# Substitutions in a nanobody against a DUF961 domain-containing protein

The target is a DUF961 domain-containing protein from Eubacteriales, possibly a single domain of it.

Target sequence: MSKLVGFRRFTSKKNGKDYCVAEVVTPFNQRELNAGAVGSKTEQVFMPENQYDLLKTSDIGKELQFDYELSGGRAYLVNVTVK

Starting nanobody, numbered sequentially and not by an antibody scheme: EVQLVESGGGLVQPGGSLRLSCAASGFIKNIFMTAWYRQAPGKGRELVAGILSLGDTIYADSVKGRFTISRDNAKNTLYLQMNSLRPEDTAVYYCAAEQKDIDRPGEDYIYWGQGTLVTVSS

Modelled complex:
Amino acid sequence: MSKLVGFRRFTSKKNGKDYCVAEVVTPFNQRELNAGAVGSKTEQVFMPENQYDLLKTSDIGKELQFDYELSGGRAYLVNVTVK
Amino acid sequence: EVQLVESGGGLVQPGGSLRLSCAASGFIKNIFMTAWYRQAPGKGRELVAGILSLGDTIYADSVKGRFTISRDNAKNTLYLQMNSLRPEDTAVYYCAAEQKDIDRPGEDYIYWGQGTLVTVSS
């Protein structure tokens, strides 16, 4: 279960492209807990290019759903849904 | 230093089963996915199954229902259970850890194991 705690847009200095990153929190798995982790971990998720405007301030705290597709033998995040 | 070591490959008859293991050592920050890929002779390397860092699993259509990816979090080991094997599953199978780093957007790094051969033949 991943909950939205923040998001931001930025332009990369290296390639000049715009990006949107969601900040989410997710529970530590059992291996991480066994190694001494406490609380929840954060993950940074690059949003699909066609969804840079999806997230709103009112979505903070909501759960996100992530959909992936295989293309060219690789996995890509292609859709995010706010639950 | 990150190391991925596969084991469990071998020769098996059609319809048979194998279980592949991948022991991981070292630390990788910003993992996007840990996965099994395969490469058949004369073909490109393709994703077989993956466990995404956000928890979901993904399977290539050709293996859905026959293969199961899993992880033993206590042992830091990734598994691929392969059932109902077919000759077209013959390939070198690679364990991979895919990294995405916000500090290098658009740049993906993949750590690869050395591979383990699976041959499905009568």
């Amino acid at each position: 279960m991943s909950k939205l705690v923040g998001f931001r847009r930025f332009t990369s200095k290296k390639n000049g492209k715009d990006y949107c990153v969601a900040e989410v929190v997710t529970p530590f798995n059992q291996r991480e807990l066994n190694a001494g982790a406490v609380g929840s971990k954060t993950e940074q998720v690059f949003m699909p290019e066609n969804q840079y405007d999806l997230l709103k301030t009112s979505d903070i705290g909501k759960e996100l759903q992530f959909d992936y597709e295989l293309s060219g033998g690789r996995a890509y995040l292609v859709n995010v849904t706010v639950k | 230093e990150v190391q991925l070591v596969e084991s469990g490959g071998g020769l098996v008859q059609p319809g048979g089963s194998l279980r592949l293991s991948c022991a991981a050592s070292g630390f990788i920050k910003n993992i996007f996915m840990t996965a099994w890929y395969r490469q058949a002779p004369g073909k490109g390397r393709e994703l077989v199954a993956g466990i995404l860092s956000l928890g979901d699993t993904i399977y290539a259509d050709s293996v859905k229902g026959r293969f199961t990816i899993s992880r033993d979090n206590a042992k830091n080991t990734l598994y691929l259970q392969m059932n109902s094997l077919r000759p077209e599953d013959t390939a070198v199978y690679y364990c991979a850890a895919e990294q995405k780093d916000i500090d290098r957007p658009g740049e993906d790094y993949i750590y690869w194991g050395q591979g383990t051969l699976v041959t499905v033949s009568s």

Every structure here is computer-generated, and every effect on binding is predicted from those structures, not measured.

## Leu54Arg

Q: With the starting nanobody as the template, what happens when Leu54 in CDR2 becomes arginine?

A: The substitution is expected to reduce affinity. Leu54 rests against the target's Glu43, Val45 and Phe66. Arginine might pair with the glutamate, but it also brings a charge to two hydrophobic neighbours, which is a plausible cost. The variant cannot be placed reliably, so its own contacts are unknown. The template keeps leucine.

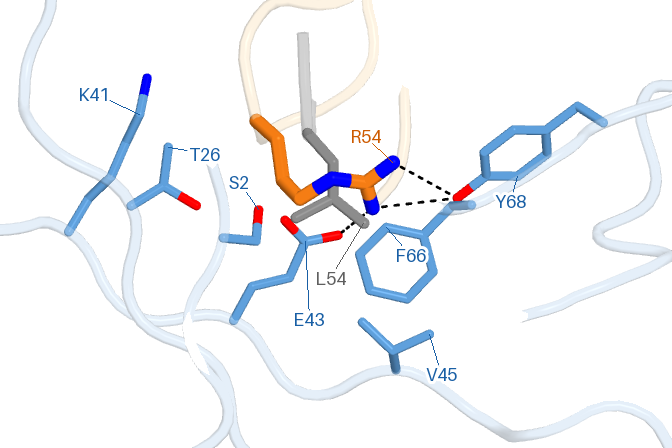
Leu54Arg, with the old side chain in gray, the new one in orange and target residues, including Glu43, Val45 and Phe66, in blue. In every panel, a dashed line is a polar contact in that particular model; some don't hold up in repeat predictions, and the text doesn't count them.

## Asp56Val

Q: What comes of exchanging the acid at position 56 of CDR2 for valine?

A: Predicted affinity stays about the same, and the template is unchanged. Asp56 only grazes the target's Phe66 and Tyr68, and valine makes no consistent contact with the target. The charge seems to contribute little, and valine appears to offer nothing in its place.

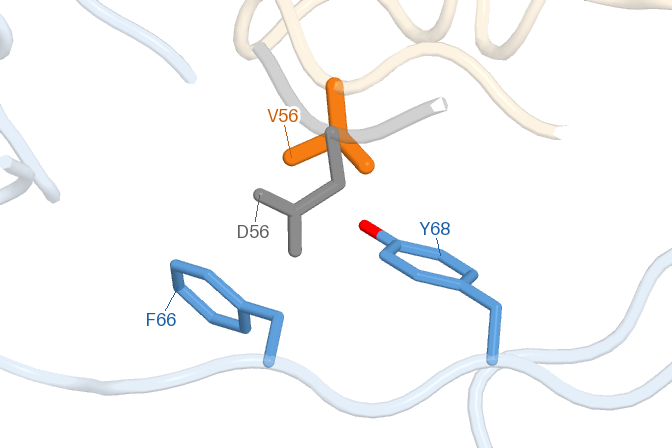
Asp56Val, with the target's Phe66 and Tyr68.

## Pro105Trp

Q: How does the nanobody respond to tryptophan in place of Pro105 in CDR3?

A: Affinity is expected to fall, so proline stays. Its ring lies against an aromatic cluster on the target, made of Phe10, Tyr19 and Phe46. No dependable structure emerges for the variant. Tryptophan may be too large for this spot, and the loop may also miss the restraint that proline puts on its backbone.

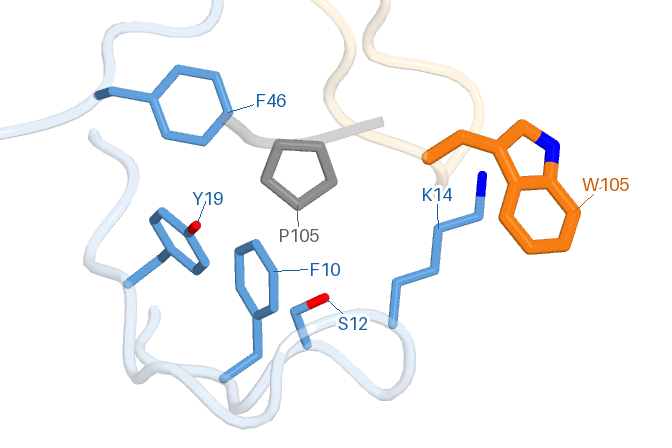
Pro105Trp laid onto the template's pose, with target residues including Phe10, Tyr19 and Phe46.

## Glu107Asp

Q: Suppose Glu107 in CDR3 is shortened to aspartate. What follows?

A: The variant is expected to bind about as well as the template, which retains glutamate. Glu107 forms a salt bridge with Lys14 in a target loop. Aspartate keeps the negative charge, and a flexible lysine could make up the difference in reach, but the variant's pose is too uncertain to show whether the bridge survives.

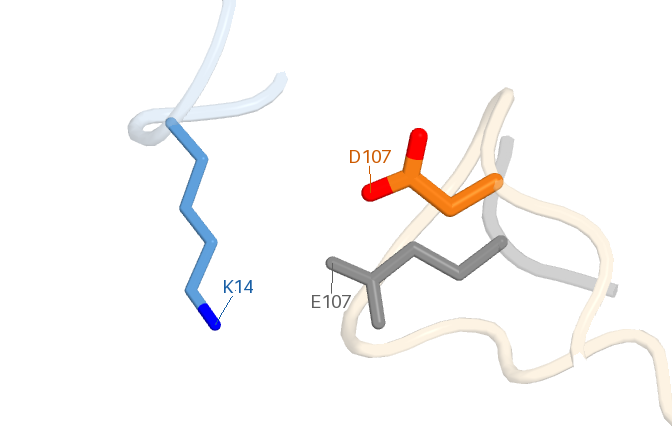
Glu107Asp and the target's Lys14.

## Ser53Arg

Q: What is the effect of turning Ser53 in CDR2 into arginine?

A: Ser53Arg is expected to reduce affinity and is set aside. Serine makes only glancing contact with the target's Lys41 and Glu43, and the variant's binding geometry is unresolved. A long, positive side chain could be repelled by the lysine even as the glutamate attracts it, or it could simply lack room.

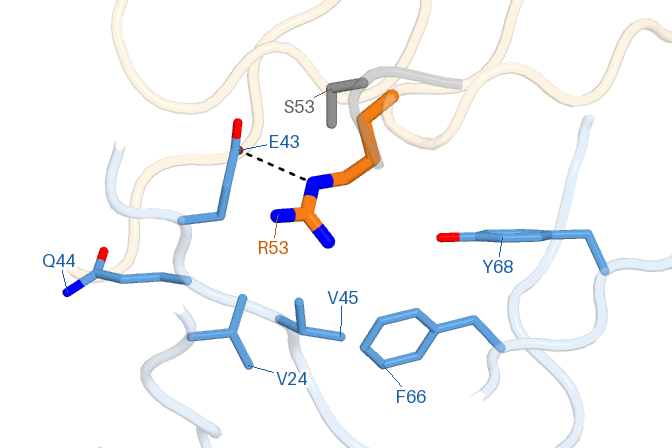
Ser53Arg, with target residues including Glu43, Gln44 and Val45.

## Asp56Leu

Q: Back at position 56 of CDR2, how does leucine compare with aspartate?

A: Weaker binding is predicted, and the template stays as it is. Asp56 sits at the fringe of the target's Phe66 and Tyr68, rings that might seem good partners for leucine. With no trustworthy pose for the variant, the contacts do not explain the loss. Taken with Asp56Val, it suggests that hydrophobicity alone earns nothing here.

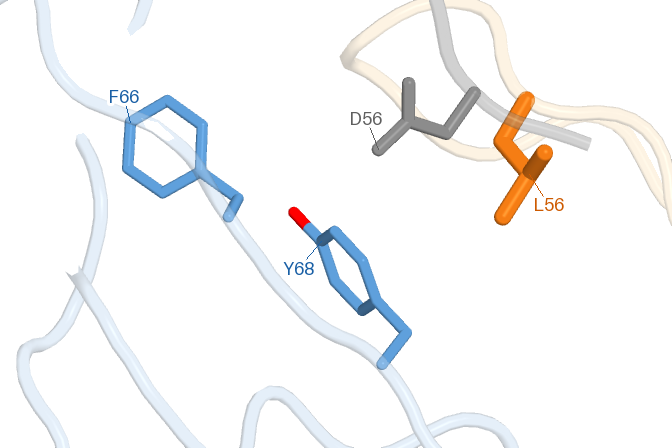
Asp56Leu beside Phe66 and Tyr68 of the target.

## Ser53Gly

Q: What if Ser53 in CDR2 becomes glycine, which has no side chain?

A: The expected result is reduced affinity, so serine remains. Its contact with the target's Lys41 and Glu43 is faint, and the variant yields no clear structure for comparison. Glycine removes a hydroxyl and may loosen the loop. Since arginine also does worse, a small polar residue seems to suit this position.

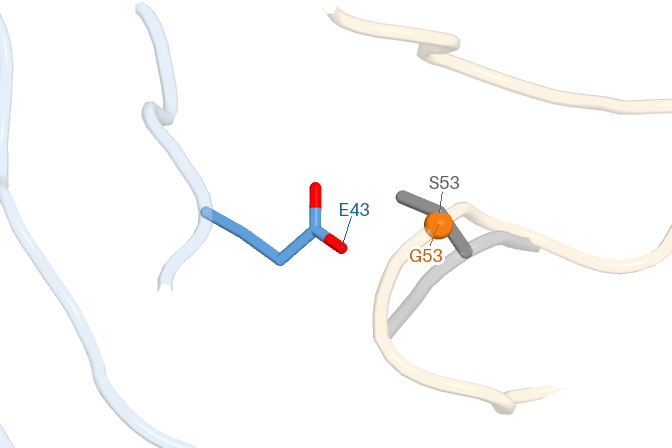
Ser53Gly, shown with the target's Glu43.

## Ile58Ser

Q: How does a variant with serine in place of Ile58 in CDR2 fare?

A: It is expected to lose affinity and is not carried forward. Ile58 leans on the target's Leu70, a pairing that shields two hydrocarbon side chains from water. Where serine would settle is uncertain, but it is probably too short and too polar to provide that cover.

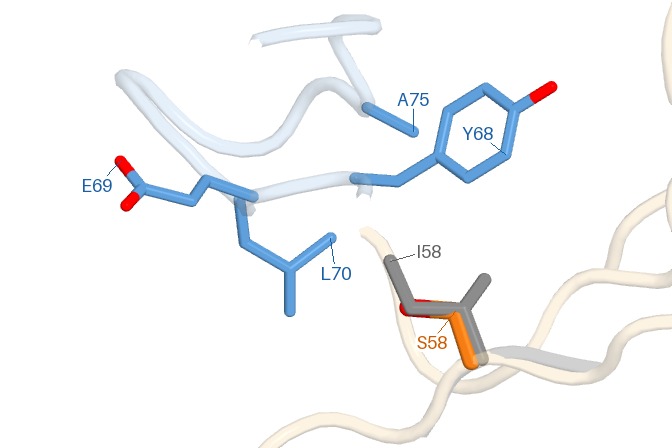
Ile58Ser laid onto the template's pose, with the target's Tyr68, Glu69, Leu70 and Ala75.

## Glu107Gln

Q: Glutamine has nearly the shape of glutamate. What does Glu107Gln do in CDR3?

A: It is expected to reduce affinity, and Glu107 is kept. The variant has no reliable pose, but a neutral amide cannot reproduce the salt bridge to the target's Lys14. Aspartate changes the length with little effect, whereas glutamine removes the charge at a cost, so charge is probably what counts.

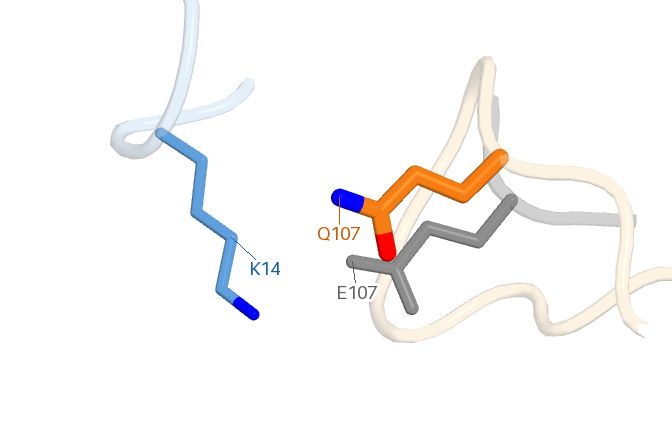
Glu107Gln, with Lys14 of the target.

## Leu54Gln

Q: What happens when Leu54 in CDR2 gives way to glutamine, polar but uncharged?

A: Predicted affinity drops, leaving the template unchanged. Leucine touches the target's Glu43, Val45 and Phe66, while glutamine's contacts cannot be assigned with confidence. Positive charge was evidently not required for a loss here, and the simplest reading is that this patch prefers a nonpolar partner.

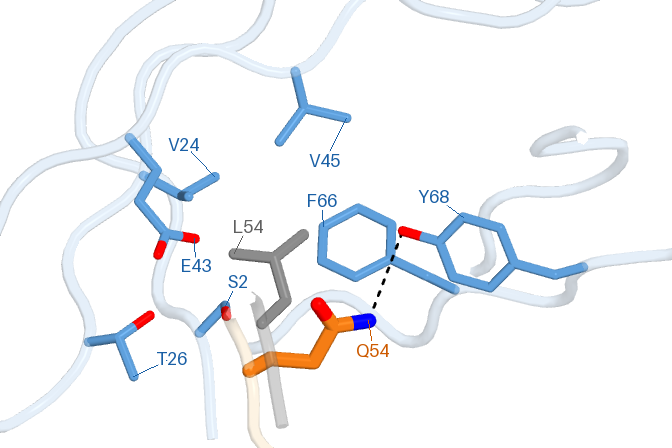
Leu54Gln among target residues including Glu43, Val45 and Phe66.

## Phe32Ser

Q: Moving to CDR1, what follows from replacing Phe32 with serine?

A: This substitution is expected to reduce affinity, so phenylalanine stays. Its ring presses against the target's Tyr68 and Ala75. The variant's arrangement is in doubt, but serine has little nonpolar surface to offer either residue, and the loss of that packing is the likely cause.

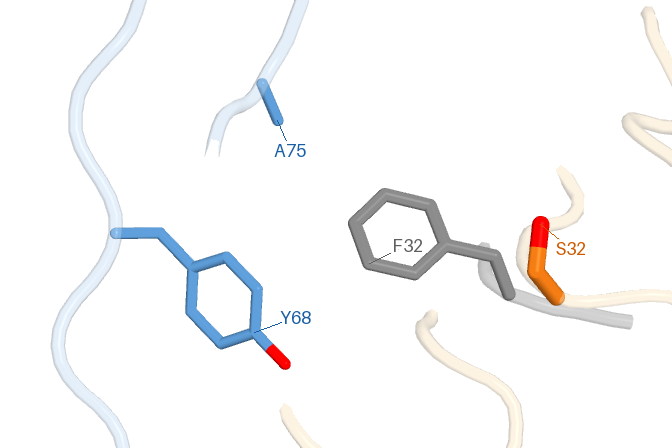
Phe32Ser, with the target's Tyr68 and Ala75.

## Ile102Val

Q: Ile102Val trims one carbon from a side chain in CDR3. What is the result?

A: The substitution is expected to enhance affinity, and the variant becomes the template. Isoleucine contacts the target's Phe10, Val21, Gln44 and Phe46. Valine keeps Val21, Gln44 and Phe46 but no longer reaches Phe10, so the contacts alone do not explain the gain. Perhaps the smaller residue, still branched and hydrophobic, fits with less strain.

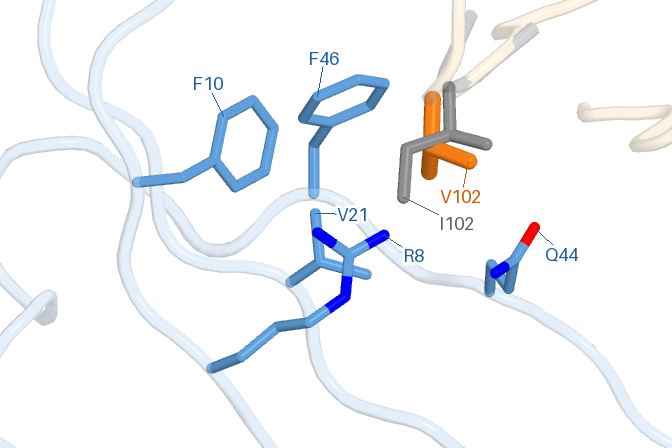
Ile102Val, with Arg8, Phe10, Val21, Gln44 and Phe46 of the target.

## Asp56Pro

Q: With Val102 in place, what does proline do as a replacement for Asp56 in CDR2?

A: Enhanced affinity is expected, and Pro56 joins Val102 in the template. The aspartate just brushes the target's Phe66, whereas proline settles against its Tyr68. Proline rings often pair well with aromatic faces, and they restrict the backbone too. Because neither valine nor leucine helps on the earlier template, the benefit probably comes from proline's particular shape or rigidity.

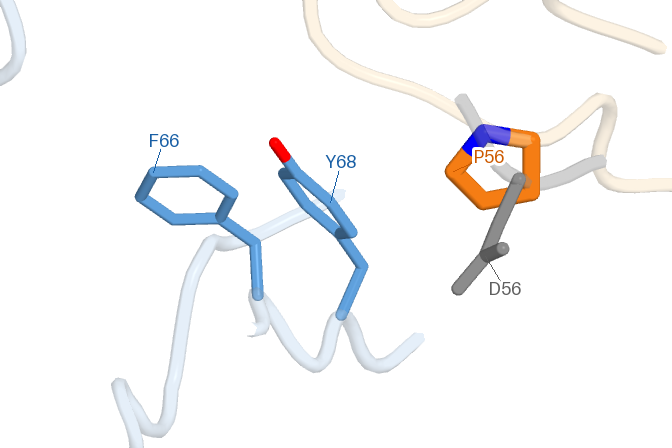
Asp56Pro alongside the target's Phe66 and Tyr68.

## Leu52Phe

Q: What comes of swapping Leu52 in CDR2 for phenylalanine?

A: Leu52Phe is expected to enhance affinity, so the template now carries Phe52, Pro56 and Val102. Leucine meets the target's Tyr68, while the broader ring covers both Tyr68 and Ala75.

Neighbouring binder residues adjust as well. Ser53 gains a hydrogen bond to the target's Glu43, Ile58 reaches its Glu69, and Phe32 gives up contact with Ala75. The gain may reflect both the ring's own packing and a better seating of CDR2.

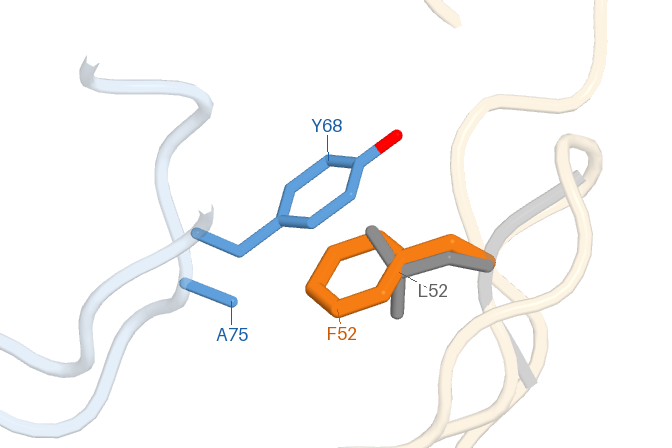
Leu52Phe, with Tyr68 and Ala75 of the target.

## Phe52Val

Q: How does valine compare with phenylalanine at position 52 of CDR2?

A: A large reduction in affinity is expected, and Phe52 stays. Valine still touches the target's Tyr68 but falls short of Ala75, which the binder's Phe32 takes back.

Farther off, the binder loses the packing of Tyr37 against target Arg74, that of Ile58 against target Tyr68, and the backbone hydrogen bond from Leu47 to target Gly73. The binder's Ile110 now meets Arg74, but its Lys100 brings a like charge close to that arginine. The small side chain apparently lets the interface shift into a poorer arrangement.

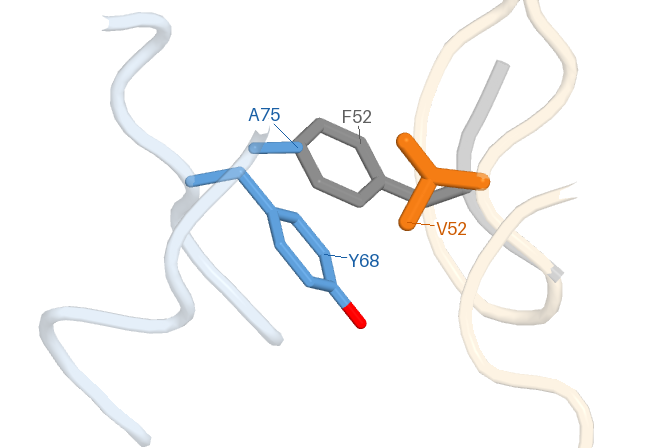
Phe52Val, shown with the target's Tyr68 and Ala75.

## Leu54Lys

Q: What does lysine do in place of Leu54 in CDR2?

A: It is expected to reduce affinity sharply, and leucine is retained. In this template Leu54 lies against the target's Glu43 and Phe66. Lysine keeps the Phe66 contact and forms a salt bridge with Glu43, while the binder's Ser53 loses its hydrogen bond to that glutamate and Phe32 regains target Ala75.

A new salt bridge need not be a net gain. This one may not repay the lost hydrogen bond and the cost of drawing a charge out of water. As with arginine and glutamine, a polar residue seems a poor substitute for leucine.

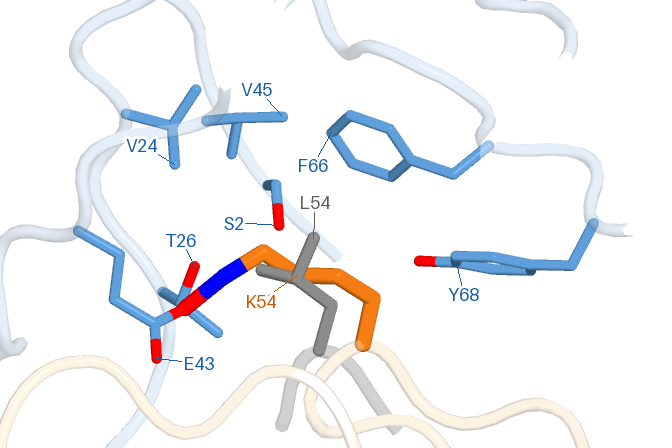
Leu54Lys, with target residues including Glu43, Val45 and Phe66.

## Asp101Leu

Q: What happens if Asp101 in CDR3 is changed to leucine?

A: Affinity is expected to decline, so the template keeps aspartate. Both side chains merely skim the target's Phe46, and the only contact gained is between the binder's Val102 and target Phe10. These contacts do not account for the result. Possibly the position faces mostly water, which would suit aspartate better.

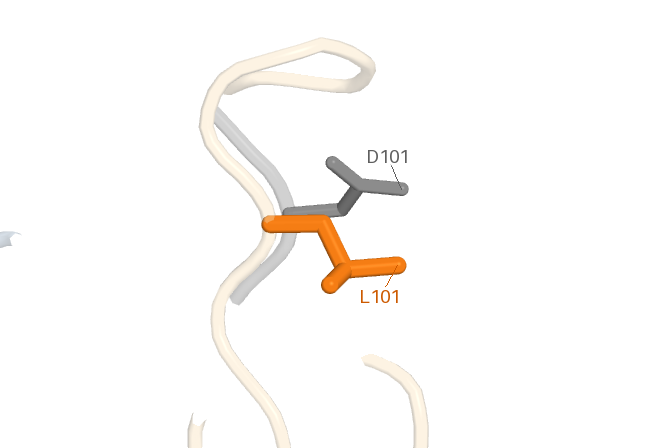
Asp101Leu, with no target residue near enough to be drawn.

## Lys100Tyr

Q: Next door in CDR3, how does tyrosine serve as a replacement for Lys100?

A: The variant is predicted to bind much more weakly and is not adopted. Lysine and tyrosine each rest on the target's Phe46, so the ring finds no new partner. Elsewhere, the binder's Phe32 regains target Ala75 and its Asp108 forms a salt bridge with target Arg74, but its Val102 loses target Val21. The bulky ring may push CDR3 out of its preferred fit, though such mixed changes leave the cause uncertain.

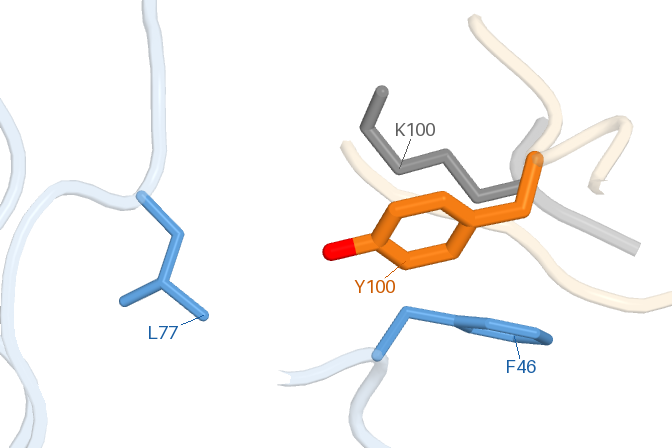
Lys100Tyr, with the target's Phe46 and Leu77.

## Phe52Tyr

Q: Phe52Tyr adds a single hydroxyl to a ring in CDR2. What is its effect?

A: It is expected to reduce affinity greatly, so phenylalanine remains. Phe52 fits against the target's Tyr68 and Ala75, whereas the tyrosine variant has no well-defined placement. The hydroxyl may lack room or a hydrogen-bonding partner. Together with leucine and valine, this points to a site that prefers a broad, wholly nonpolar ring.

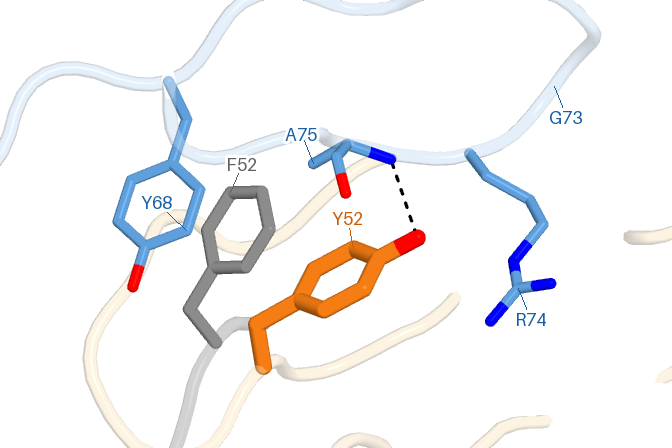
Phe52Tyr, with Tyr68, Gly73, Arg74 and Ala75 of the target.

## The design with Leu52Phe, Asp56Pro and Ile102Val

The best design of the series combines these three substitutions. It is expected to have far higher affinity than the starting nanobody, and its interface is predicted with moderate confidence.

Final sequence: EVQLVESGGGLVQPGGSLRLSCAASGFIKNIFMTAWYRQAPGKGRELVAGIFSLGPTIYADSVKGRFTISRDNAKNTLYLQMNSLRPEDTAVYYCAAEQKDVDRPGEDYIYWGQGTLVTVSS

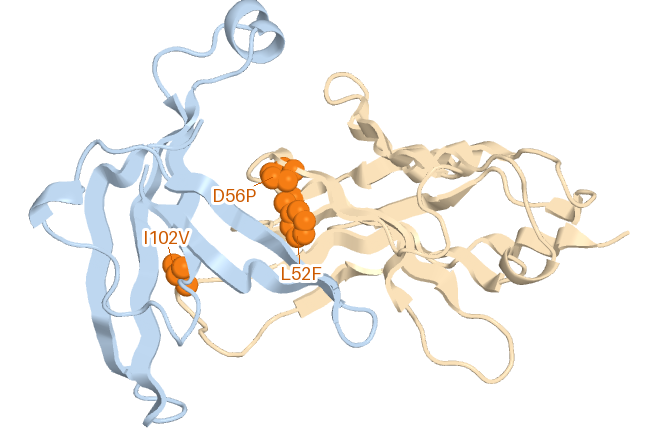
The whole final complex, with the target in pale blue, the binder in pale orange and the side chains from Leu52Phe, Asp56Pro and Ile102Val as orange spheres.

## What this target wants from a binder

The predictions favor closely fitted nonpolar side chains on two patches of the target's strands. The first, formed by Phe66, Tyr68, Leu70 and Ala75, is met mainly by CDR1 and CDR2. Here the binder does best with phenylalanine at 32 and 52, leucine at 54, proline at 56 and isoleucine at 58, while the small Ser53 hydrogen-bonds to target Glu43. The second patch, formed by the target's Phe10, Tyr19, Val21 and Phe46, takes the compact Val102 and Pro105 of CDR3, with the flexible Lys100 alongside.

Charged pairs supplement this packing. An acid is favored at binder position 107, opposite target Lys14. The final model also pairs the binder's Glu98 with target Arg74 and its Asp72 with target Arg31, and it draws on the binder's Met33, Tyr37 and Leu47, although no variant tests these positions.

The predictions argue against putting polar or positive residues at binder position 54, even for a salt bridge, and against shrinking the hydrophobic side chains at 32, 52 and 58. They also disfavor a ring hydroxyl at 52, arginine or glycine at 53, large aromatics at 100 and 105, and leucine at the peripheral positions 56 and 101. Overall, they favor matching each side chain's shape to its site over simply adding bulk or hydrophobicity.